Reshaping a minibinder against the Src SH2 domain

The starting design was a largely helical minibinder of 83 residues, set against the SH2 domain of Src from Rous sarcoma virus.

Target: WYFGKITRRESERLLLNPENPRGTFLVRESETTKGAYCLSVSDFDNAKGLNVKHYKIRKLDSGGFYITSRTQFSSLQQLVAYYSKHADGLCHRLTNVC

Starting design: QSLANFDFDRARDVAALVRLLRRSPEGRRLLERIRREGLRRPHRAYDRFLRWARRNGYEALAERVEMLSDEREFVEKVLAQAR

Predicted complex (target, then binder):
């Protein structure tokens, strides 16, 4: 699921495939914030159709990763595992690797 | 309008956020700062908004904004509704 240094637009191109179920995702580097990552997630609803949401993953110098500071993880792998079971503010829980 | 379910892709939610800012002198000063220099310093405008929201009891809104991947997108969406 880690796609490294791809752009927001490239992540949208990959995720906006109609064959992708809701919650198809990838993790990439943030284009704008050094040391941050982005979680890009596909979604679908009747109002927007197929769409992509982007969430900033921040890393602490102490080693933690988070999307919201109240829910922190020791690794990106643990973050992905948590959000695969809990939407918890995301548009959908994580389902498929892009 | 429920700002707890705030969605940046929904123009009326962003418009409601702008109206919320306009209701107080501090919010209006923040909005004017965003207009003046927000695109040059999007991280500063973003951080000022989060502090304002938390001080004024809008924690759910602050969490939604914090989850966003791009401080520049925050500024651009606010400016589009503030004109």

The binder presented acidic side chains to a basic surface. Its Asp7 and Asp9 paired with the target's Lys48 and Lys53, Glu63 with Arg70, Glu71 with Lys56 and Arg58, and Glu73 with Arg8. Binder Met67 nestled against the target's Tyr55, Ile67, Thr68 and Gly89, and made a backbone hydrogen bond with Lys56.

Nothing was measured in a laboratory: all structures and outcomes came from computational prediction. Each design was compared with its parent, the best design up to that point.

The first design carried Glu63Trp/Leu68Ile, and predicted affinity was lower. Glu63, in helix 4, had formed a salt bridge with target Arg70, while Leu68 only grazed His54 and Lys56. The variant could not be placed reliably. Losing the charge pair was a plausible cause, but the changes were not separated.

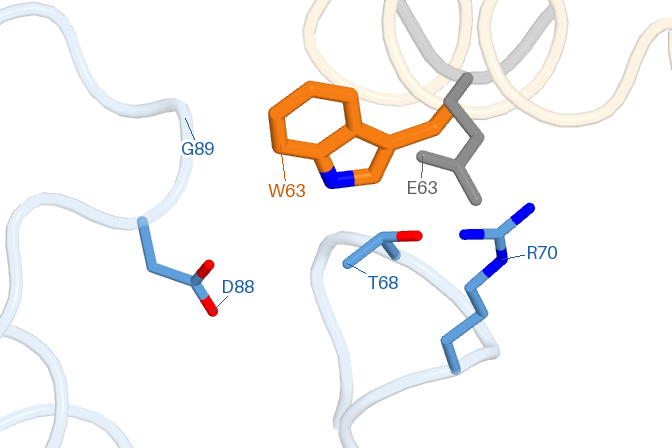
Glu63Trp near target Thr68, Arg70 and Asp88, with the old side chain gray, the new one orange and target residues blue. The close-ups each come from a single predicted structure, whose polar contacts are dashed; the discussion ignores those that don't recur across predictions.

With Gln1Arg/Asp7Asn, computed binding went down, and no dependable bound arrangement emerged. Gln1 had no lasting target contact, whereas Asp7 had engaged Lys48 and Lys53. Asparagine keeps roughly aspartate's shape without its charge, which made it the likelier culprit.

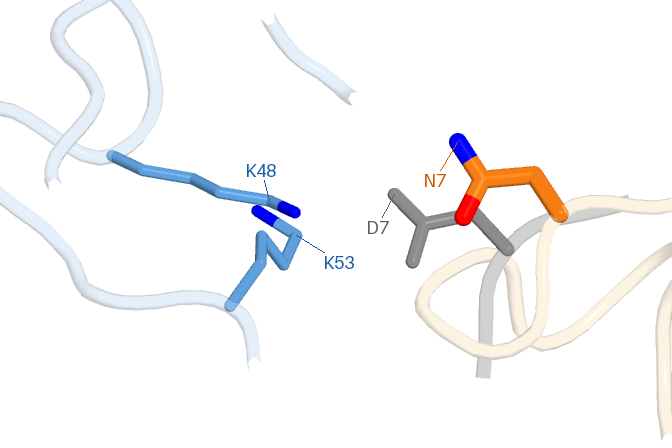
Asp7Asn beside target Lys48 and Lys53.

Asp9Trp/Glu63Tyr was predicted to destabilize the complex. Bulky aromatics replaced the acids facing target Lys48, Lys53 and Arg70, and the binder's position became uncertain. Either lost charge, or the added bulk, could have been responsible.

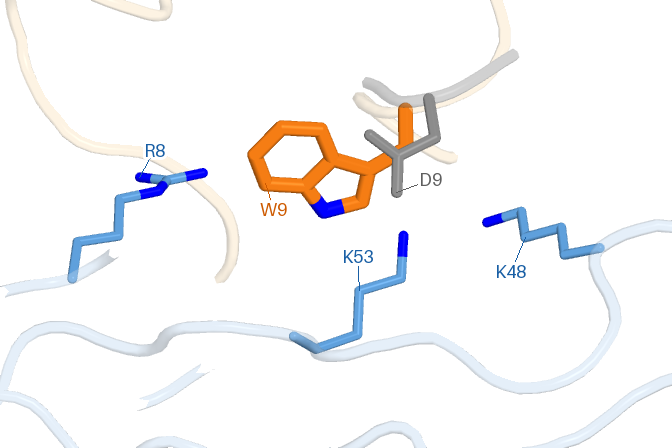
Asp9Trp, laid onto the parent's pose, near target Arg8, Lys48 and Lys53.

Arg64Gln was expected to be a weaker binder. Arg64 had reached from helix 4 to hydrogen-bond with the backbone of target Gly89. The shorter glutamine may have fallen short, though the model was too unsure of the complex to show this.

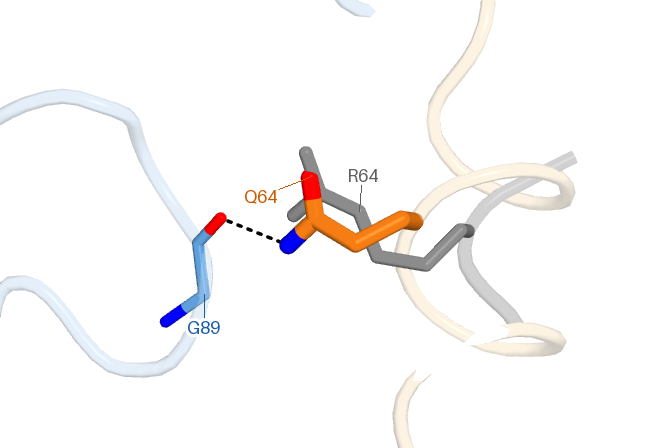
Arg64Gln beside target Gly89.

Ser69Asp left predicted affinity essentially unchanged. The loop serine had rested against target His54. Aspartate kept that contact, touched Cys38, and added a salt bridge with Arg28 and a backbone hydrogen bond to Lys56. The contacts did not explain the lack of gain, and the change was not kept.

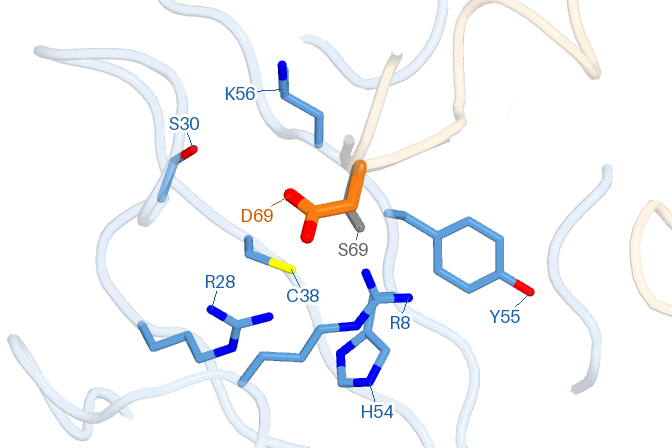
Ser69Asp among target Arg28, Cys38, His54 and Lys56.

Under Glu66Ile/Met67Asn, the modelled interface deteriorated, leaving no trustworthy placement. Glu66 had only skimmed the target, but Met67 had filled the patch around Tyr55 and Ile67. A short polar asparagine probably suited that patch poorly, although isoleucine could have contributed.

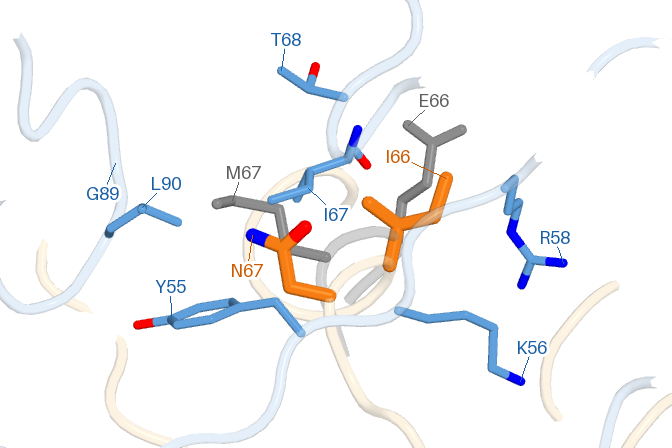
Glu66Ile/Met67Asn near target Tyr55, Ile67, Thr68 and Gly89.

Computed binding went down for Met67Lys/Ser69Thr, whose docking was also unresolved. Lysine has methionine's reach, but would bring a charge into a partly hydrophobic site on a basic surface. Threonine added a branch where serine had met target His54, so neither could be blamed alone.

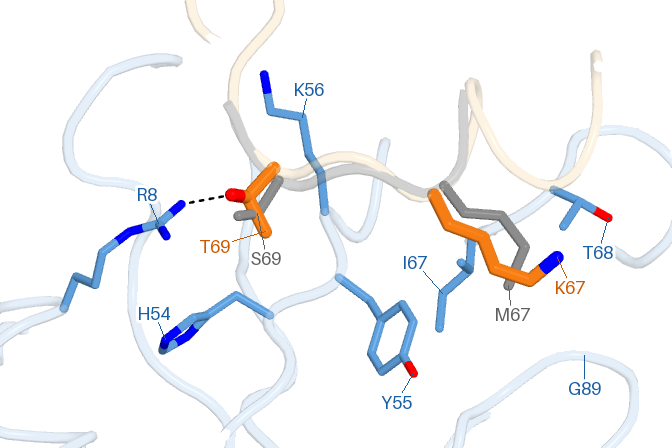
Met67Lys/Ser69Thr near target His54, Tyr55 and Ile67.

Next came Glu66Gly, and predicted affinity was lower. The glutamate had merely brushed target Arg58 and the stretch from Tyr66 to Ser69, yet the variant found no convincing fit. Such faint contacts offered little explanation.

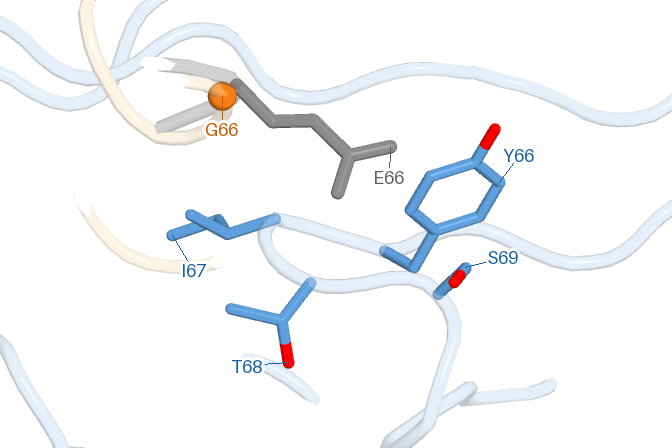
Glu66Gly beside target Tyr66, Ile67, Thr68 and Ser69.

Glu71Lys was predicted to destabilize the complex. Glu71, in helix 5, had bridged to target Lys56 and Arg58. Reversing its charge presumably turned attraction into repulsion, and no well-defined binding mode remained.

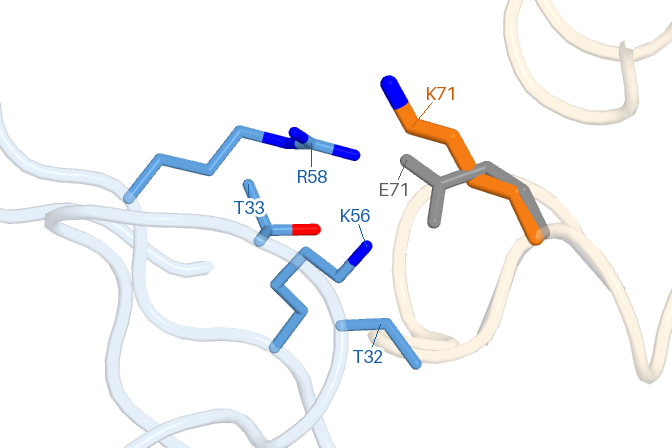
Glu71Lys, laid onto the parent's pose, near target Lys56 and Arg58.

With Phe8Val/Ser69Asp, the modelled interface improved greatly. Where serine had met only target His54, Asp69 formed salt bridges with Arg8 and Arg28 and lay against Cys38, His54, Tyr55 and Lys56. Binder Glu66 gained a hydrogen bond to target Ser69 and Met67 reached Leu90, while Asp9 let go of Lys48.

Neither phenylalanine nor valine at binder position 8 held a persistent target contact. Yet Ser69Asp alone had made little difference, so valine apparently helped indirectly, perhaps by changing how its loop settled. This design became the parent.

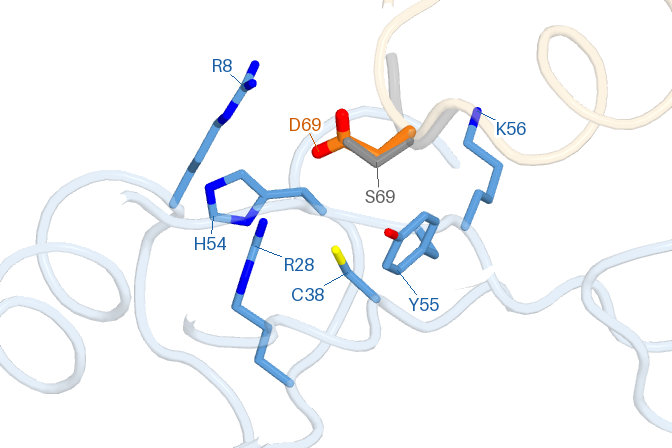
Ser69Asp among target Arg8, Arg28, His54, Tyr55 and Lys56.

Glu63Gln was expected to be a weaker binder. Glutamate had leaned on target Arg70 and formed a salt bridge with it; the similarly sized glutamine made only glancing contact. Binder Glu66 gained a hydrogen bond to target Thr68 as Met67 lost touch with that residue. This single change suggested that position 63 needed its charge.

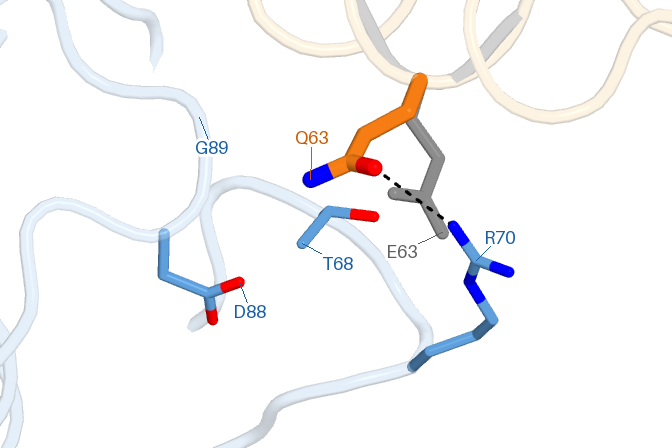
Glu63Gln near target Thr68, Arg70 and Asp88.

Glu66Gly was tried on the new parent, and computed binding went up. Glutamate had lain against target Thr68 and hydrogen-bonded to Ser69, whereas glycine only grazed Arg58 and Ile67. Binder Glu63 now met Thr68, and Met67 left Leu90. Removing the side chain may have let helix 4 reseat, but since the same change had hurt the starting design, any benefit depended on context. It was carried forward with Val8 and Asp69.

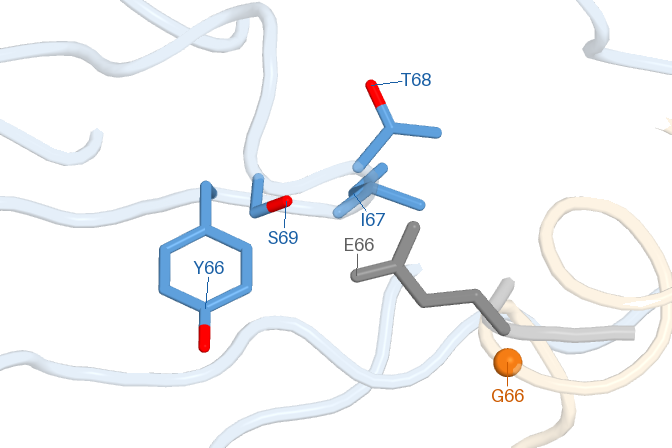
Glu66Gly alongside target Tyr66, Ile67, Thr68 and Ser69.

For Arg10Glu/His43Leu, predicted affinity was lower. Arg10 had sat near the like-charged target Lys48, and glutamate removed that pairing without a stable contact of its own. Leu43 fitted against target Thr32, which histidine had only brushed. Binder Asp9 regained Lys48, Tyr46 met Lys56, and Gly66 made a backbone hydrogen bond to Arg58. However, Asp7 lost Lys53, and Asp69 and Glu73 both lost Arg8. Those broken salt bridges probably outweighed the gains.

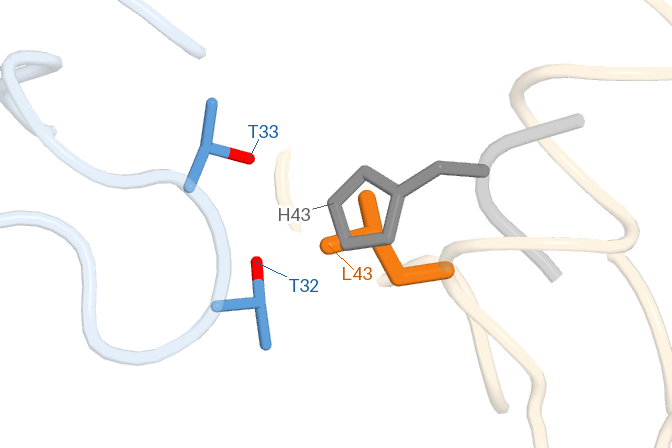
His43Leu beside target Thr32 and Thr33.

Gly66Glu/Asp69Ser was predicted to destabilize the complex severely. Glu66 contacted target Arg58, Thr68 and Ser69, and Met67 recovered Leu90. The binder's Ser69 hydrogen-bonded to Arg8 and the His54 backbone, but could not replace aspartate's salt bridges with Arg8 and Arg28. Only Phe8Val now distinguished this design from the start, suggesting that the earlier large gain had needed valine and aspartate together.

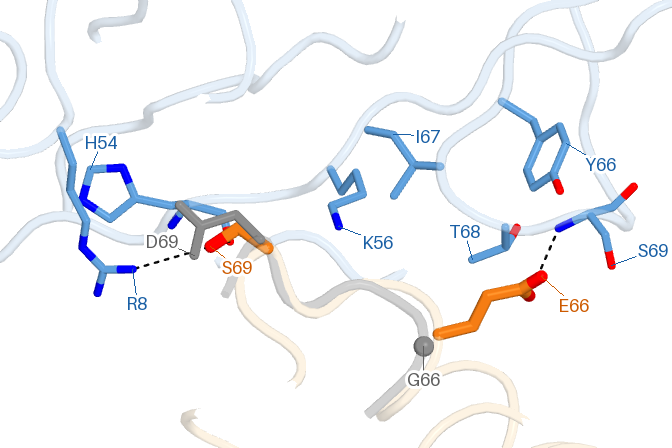
Gly66Glu/Asp69Ser near target Arg8, His54, Thr68 and Ser69.

With Asp7Gln, computed binding went down sharply. Salt bridges to target Lys48 and Lys53 gave way to a hydrogen bond with Lys48, and the loss came even though binder Asp9 picked up Lys48 and Met67 reached Leu90. As with asparagine earlier, a neutral amide seemed a poor substitute for the acid.

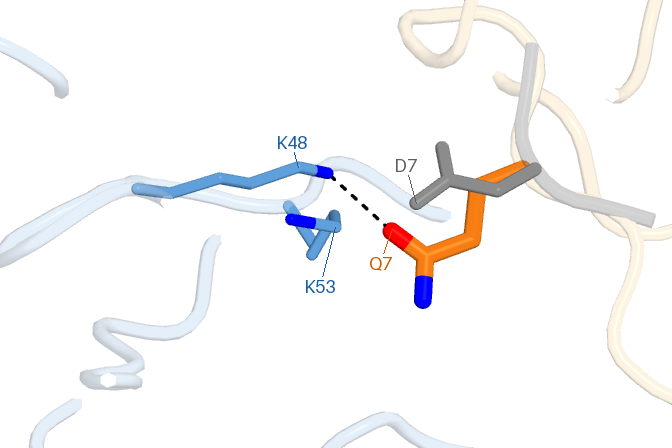
Asp7Gln beside target Lys48 and Lys53.

Asp9Glu/Tyr46His was expected to be a much weaker binder. The longer Glu9 rested against target Lys48 instead of pairing with Lys53, and His46 lost tyrosine's hydrogen bond to Arg58. Binder Asp69 also gave up Arg28 and Tyr55, despite a new backbone hydrogen bond to Arg8 and small gains at Gly66 and Leu68. The disturbance seemed to spread across the interface, and could not be assigned to either change.

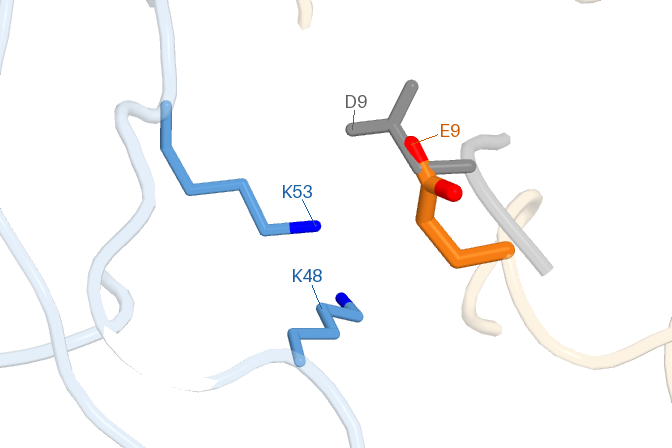
Asp9Glu beside target Lys48 and Lys53.

The best design overall was therefore Phe8Val/Glu66Gly/Ser69Asp, with a confidently modelled interface and predicted affinity far higher than at the start.

Final design: QSLANFDVDRARDVAALVRLLRRSPEGRRLLERIRREGLRRPHRAYDRFLRWARRNGYEALAERVGMLDDEREFVEKVLAQAR

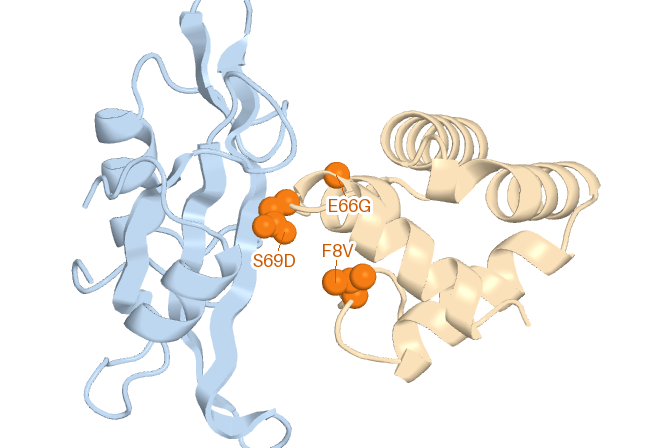
The final complex, with the target pale blue, the binder pale orange and side chains that differ from the start shown as orange spheres.

What the predictions favored was a set of well-placed acids around a hydrophobic contact. Binder Asp7 facing target Lys48 and Lys53, Glu63 facing Arg70, and Glu71 facing Lys56 had the clearest support, each from a single change. Asp69 facing Arg8 and Arg28 was favored together with Val8, and glycine at position 66 helped only in that setting.

Arg64 appeared worth keeping from the starting design. So did Met67 against target Tyr55 and Ile67, Asp9 at Lys53, and Tyr46 at Arg58, though these were only changed in pairs. Binder Asp70 and Glu73 also paired with Arg8, but were never varied.

The predictions argued against neutralizing or reversing the interface acids and, less firmly, against aromatics in their place or polar residues at position 67. New contacts elsewhere did not make up for broken salt bridges to this target's lysines and arginines.